Mutating a nanobody against a DUF4248 domain-containing protein

The starting design was a nanobody (VHH) sitting against a mostly helical surface of a DUF4248 domain-containing protein from the FCB group. Every structure and binding effect described here came from computation, not experiment.

Target: MIGEINQGNLHLLLPSKVSWLASMLVEYKGLSIVDAIKKVYASNLYKKLKIESTKTWHLGPVALYQELESELT

Starting design: QLQLQESGPGLVKPSETLSLTCTVSGGSVSSRDDAWGWIRQPPGKGLEWIGHILSSRLPLYNPSLENRVTISVDTSKNQFSLKLSSVTAADTAVYYCARISQGEHFSLHRGQGTLVTVSS

Numbering is sequential along each chain, with no antibody scheme. CDR2 covered one target helix and its surroundings: binder H52 lay against P15 and S16 and hydrogen bonded to S19, L54 met S19 and W20, L58 reached I33, and L60 nestled among P15, V18 and I37. In CDR3, I100 touched target S16, Q102 met W20 and P61, F106 lay on L13 and K17, and L108 and H109 held the target's N-terminus. Framework L47 and W49 added contacts with target H11, L12 and P15.

The first design, L60K, was predicted to perform worse than the baseline, meaning the best design so far. The lysine variant could not be placed reliably. Leucine had occupied the nonpolar patch of target P15, V18 and I37, probably a costly place for a charge.

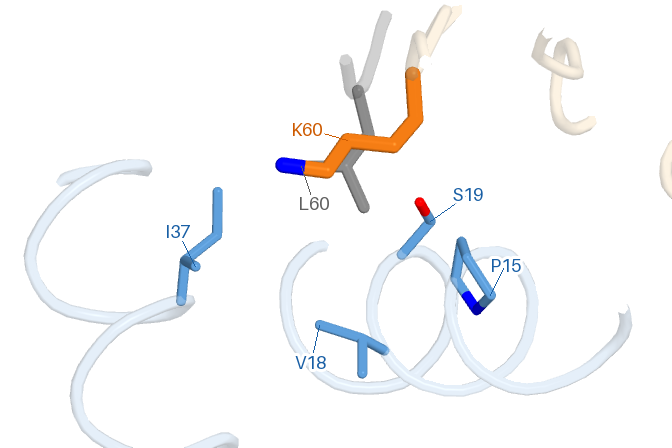
L60K beside target P15, V18, S19 and I37, with the old side chain gray, the new one orange and target residues blue. Here and below, any dashes link polar atoms that lie close in one sampled model; some don't hold up in repeat predictions, and the text doesn't count them.

With D33R and L108Y together, predicted affinity held steady. Binder position 33 only grazed target W20 with either charge, and tyrosine leaned on target I2 as leucine had. Binder H109 lost its contact with target M1, and neither mutation was kept.

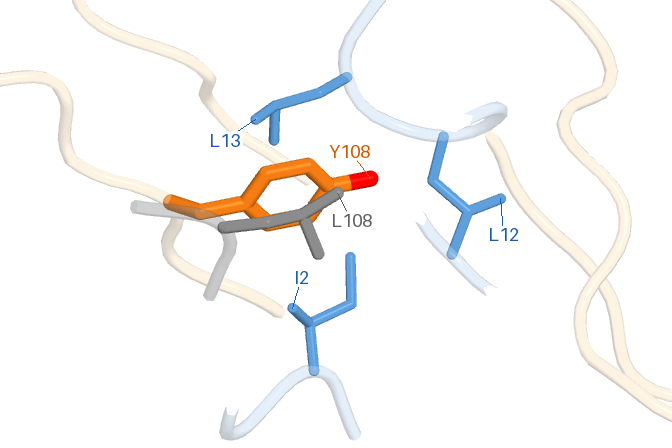
L108Y with target I2, L12 and L13.

Next to the baseline, the A35I variant was predicted to bind better. In CDR1, alanine had made no consistent contact, whereas isoleucine reached target S16. Filling that space apparently outweighed losing the hydrogen bond from binder Q102 to target W20 and the contact of H109 with target M1. A35I was carried forward.

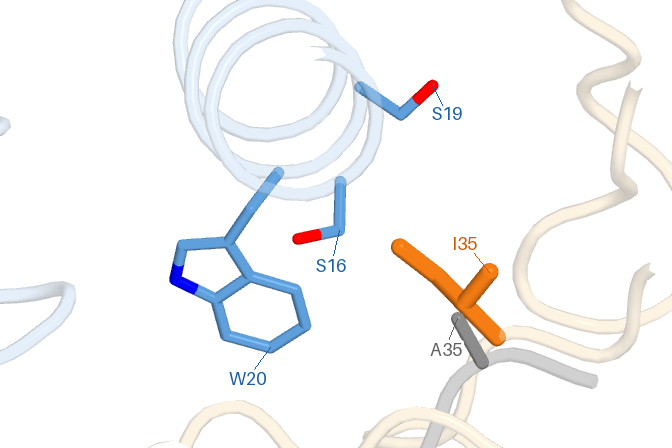
A35I with target S16, S19 and W20.

With L54F and L60G, modelled binding weakened greatly, and no dependable pose emerged. Glycine removed the side chain that had met target P15 and V18, while phenylalanine may have crowded target S19 and W20. Either could have been responsible, and both were dropped.

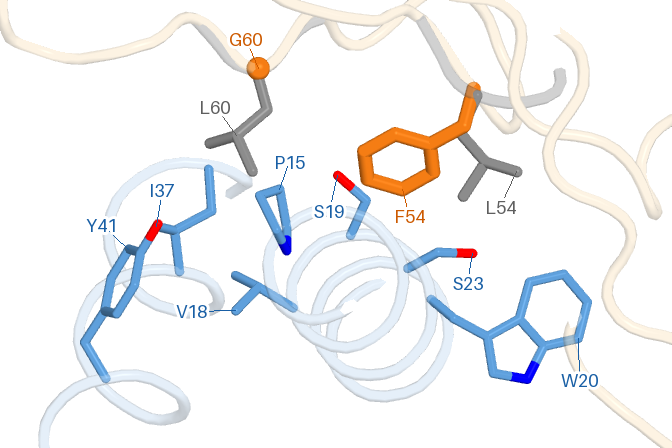
L60G and L54F laid onto the earlier design's pose, with target P15, V18, S19, W20, S23, I37 and Y41.

Once H105Y was introduced, the nanobody was predicted to be neither tighter nor weaker. Neither ring at this CDR3 position engaged the target consistently, and binder H52 slipped off target S16 at no evident cost. Histidine stayed.

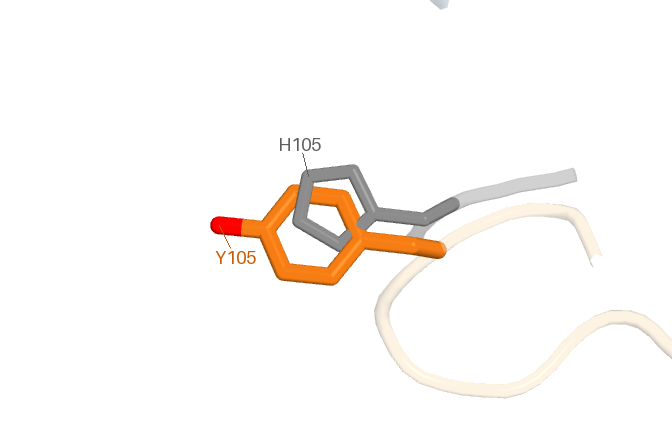
H105Y, with no target residue near enough to draw.

After P59K, the binder showed a predicted gain in affinity. Proline had made no lasting contact and lysine merely brushed target I37, but neighbouring binder L58 picked up packing against target S19 and A22. The benefit may therefore have been indirect, with the replacement of a rigid proline letting CDR2 settle against the helix. P59K joined A35I in the baseline.

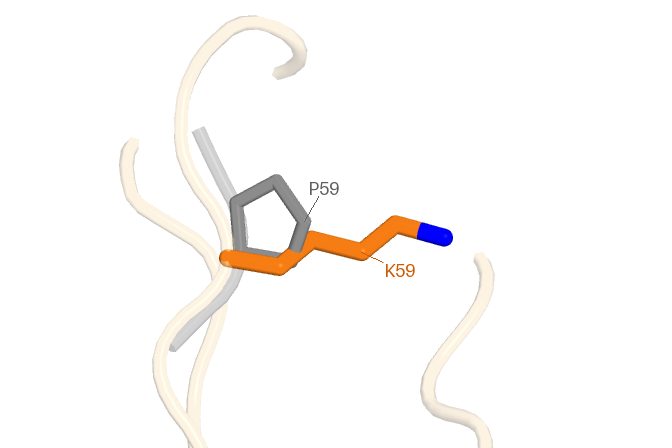
P59K, with no target residue near enough to draw.

The L60I form performed far worse than the baseline in the predictions, and its placement was uncertain. Isoleucine matches leucine in size and is similarly hydrophobic, but it branches closer to the backbone. This suggested that the patch of target P15, V18 and I37 demanded a particular shape as well as a nonpolar surface.

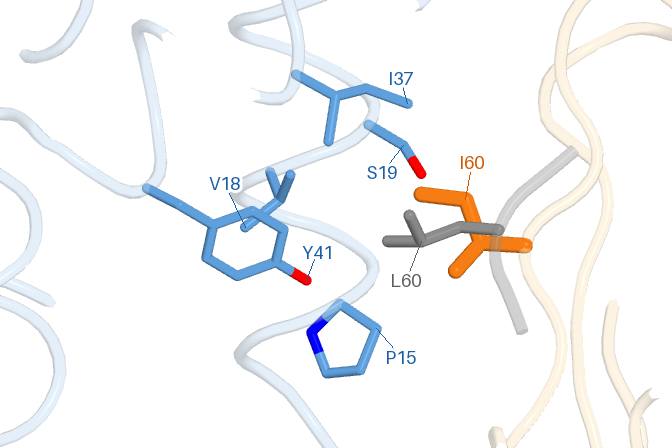
L60I with target P15, V18, S19, I37 and Y41.

When the binder carried L58D and L60I, its computed affinity fell sharply, again without a trustworthy pose. Binder L58 had covered target S19, A22, S23 and I33, an unpromising setting for a carboxylate. However, L60I had already caused a large loss alone, so the cost of the aspartate could not be read from this design.

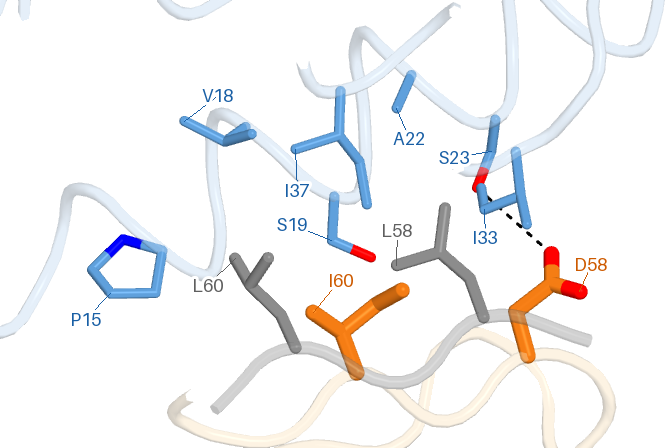
L60I and L58D with target P15, V18, S19, A22, S23, I33 and I37.

Compared with the baseline, the design with I35Y and L108I was predicted to bind far worse. Binder I35 had by now been resting on target S16 and W20, and L108 on target I2, but the new contacts could not be established. Tyrosine may have been too bulky, although the altered branching at 108 could also have contributed.

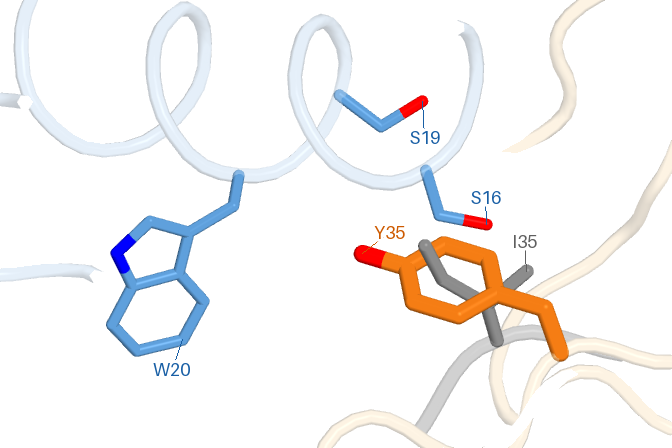
I35Y with target S16, S19 and W20.

With I35E, predicted binding held steady. Glutamate still lay against target S16 and formed hydrogen bonds to S16 and W20. Binder Q102 also gained a hydrogen bond to target S16, while D33 lost its backbone bond to target W20. The new bonds plausibly just repaid that loss and the cost of stripping water from a charge. Isoleucine was retained.

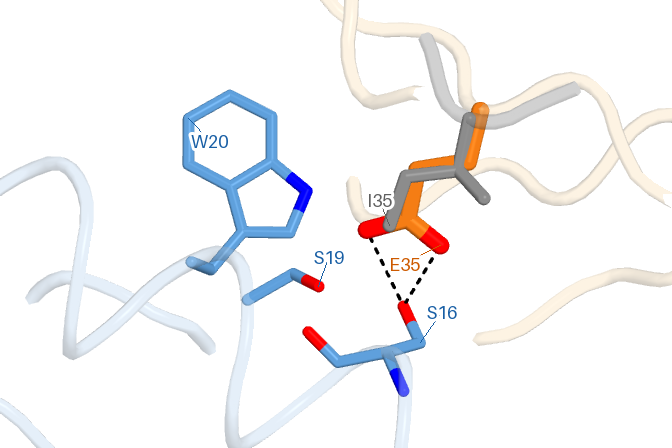
I35E with target S16, S19 and W20.

Introducing D33I made the nanobody neither a tighter nor a weaker binder in the model. The backbone hydrogen bond from this position to target W20 survived, as one might expect of a main-chain contact. A salt bridge between binder R32 and target E27 disappeared without apparent penalty, and the baseline was unchanged.

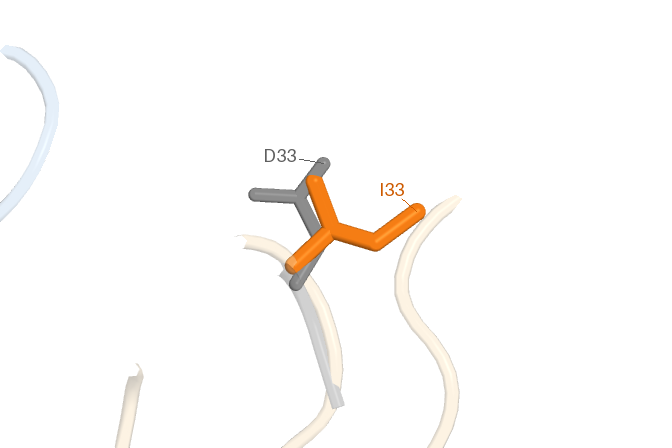
D33I, with no target residue near enough to draw.

After L58I and K59P, the binder showed a loss in computed affinity. Isoleucine kept target S23 and I33 but gave up S19 and A22, while proline skimmed target I37 as lysine had. The lost contacts were the very ones gained with P59K, so restoring proline could have explained the result without any harm from L58I. Neither was kept.

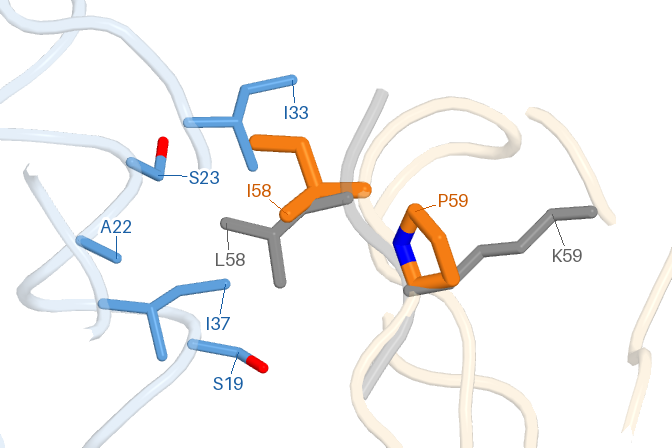
L58I and K59P with target S19, A22, S23, I33 and I37.

The I35V form was predicted to perform on a par with the baseline. Though a carbon smaller, valine still met target S16 and W20, so isoleucine's extra length seemed dispensable. The mutation was not adopted.

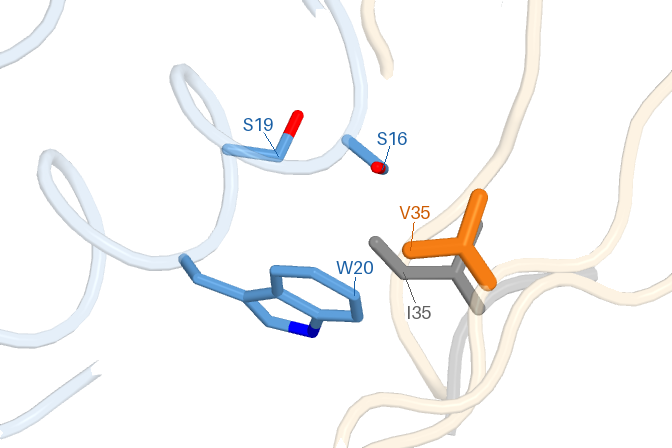
I35V with target S16, S19 and W20.

When the binder carried H52M, its expected affinity dropped steeply. Histidine had both rested on target P15 and S19 and hydrogen bonded to S19. Flexible methionine is a poor substitute for a polar ring, which was a likely cause, though there was no reliable pose to confirm it.

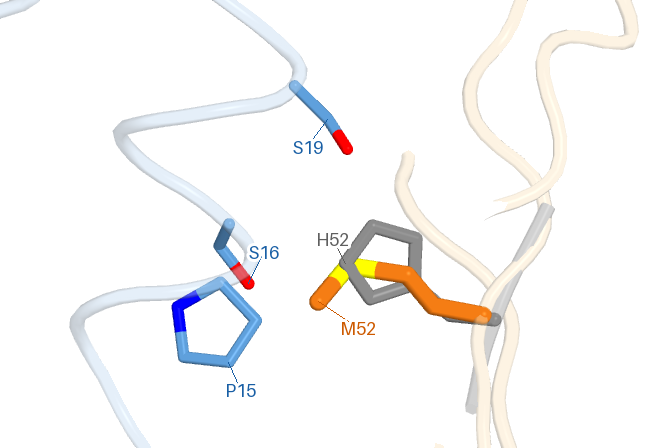
H52M laid onto the earlier design's pose, with target P15, S16 and S19.

Next to the baseline, the variant with I100S and F106H was predicted to bind far better. Serine kept isoleucine's contact with target W20 and added a hydrogen bond to S16. Whereas phenylalanine had lain on target I2 and L13, histidine lay on target W57 and H58. Binder H105 also gained a backbone hydrogen bond to target K17, a bond to the backbone of target H58, and packing against target L59. CDR3 appeared to have reseated itself, though neither mutation could be credited alone. Both entered the baseline.

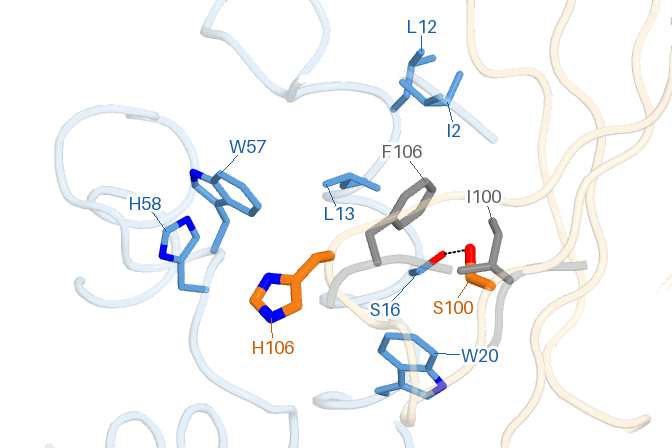
F106H and I100S with target I2, L12, L13, S16, W20, W57 and H58.

With L60V, modelled binding weakened severely. The shorter valine left target P15, V18 and I37 and only grazed S19. Binder H52 also lost its packing on target S19, and H106 its contact with target H58. Even the reseated CDR3 evidently could not make up for losing this leucine, so L60 stayed.

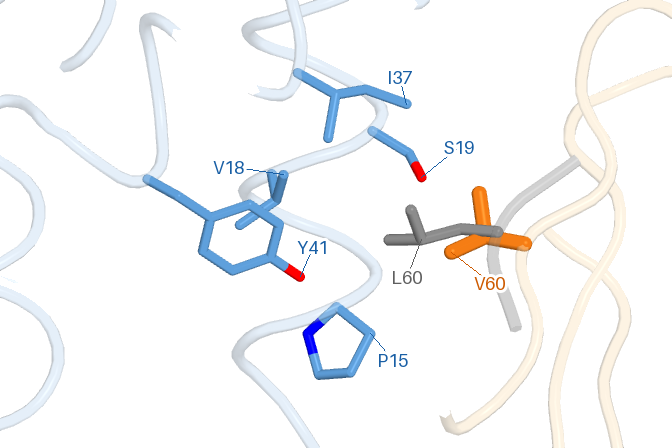
L60V with target P15, V18, S19, I37 and Y41.

The best design overall carried A35I, P59K, I100S and F106H. It was predicted to bind far better than the start, with a confidently modelled interface.

Final design: QLQLQESGPGLVKPSETLSLTCTVSGGSVSSRDDIWGWIRQPPGKGLEWIGHILSSRLKLYNPSLENRVTISVDTSKNQFSLKLSSVTAADTAVYYCARSSQGEHHSLHRGQGTLVTVSS

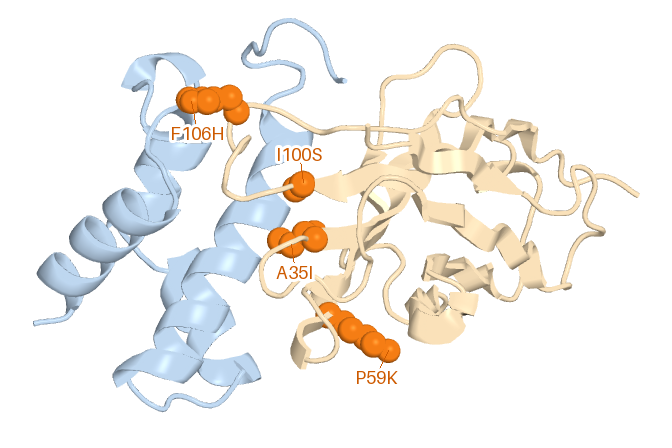
The whole final complex, with the target pale blue, the binder pale orange and side chains that differ from the start as orange spheres.

For this target, the predictions favored a CDR2 built around leucine at 60, on target P15, V18 and I37, and histidine at 52, bonded to target S19. Beside these, they favored leucine at 58 spread along the helix, with lysine rather than proline at 59. Binder position 35 did best with a medium-sized side chain reaching target S16 and W20, whether isoleucine, valine or glutamate, while position 33 seemed tolerant. In CDR3, they favored serine at 100 paired with histidine at 106, with the loop engaging target S16, W20 and the stretch from W57 to P61. The changes to avoid were methionine at 52, possibly a large aromatic at 35, and every replacement tried for L60, even the seemingly conservative isoleucine and valine.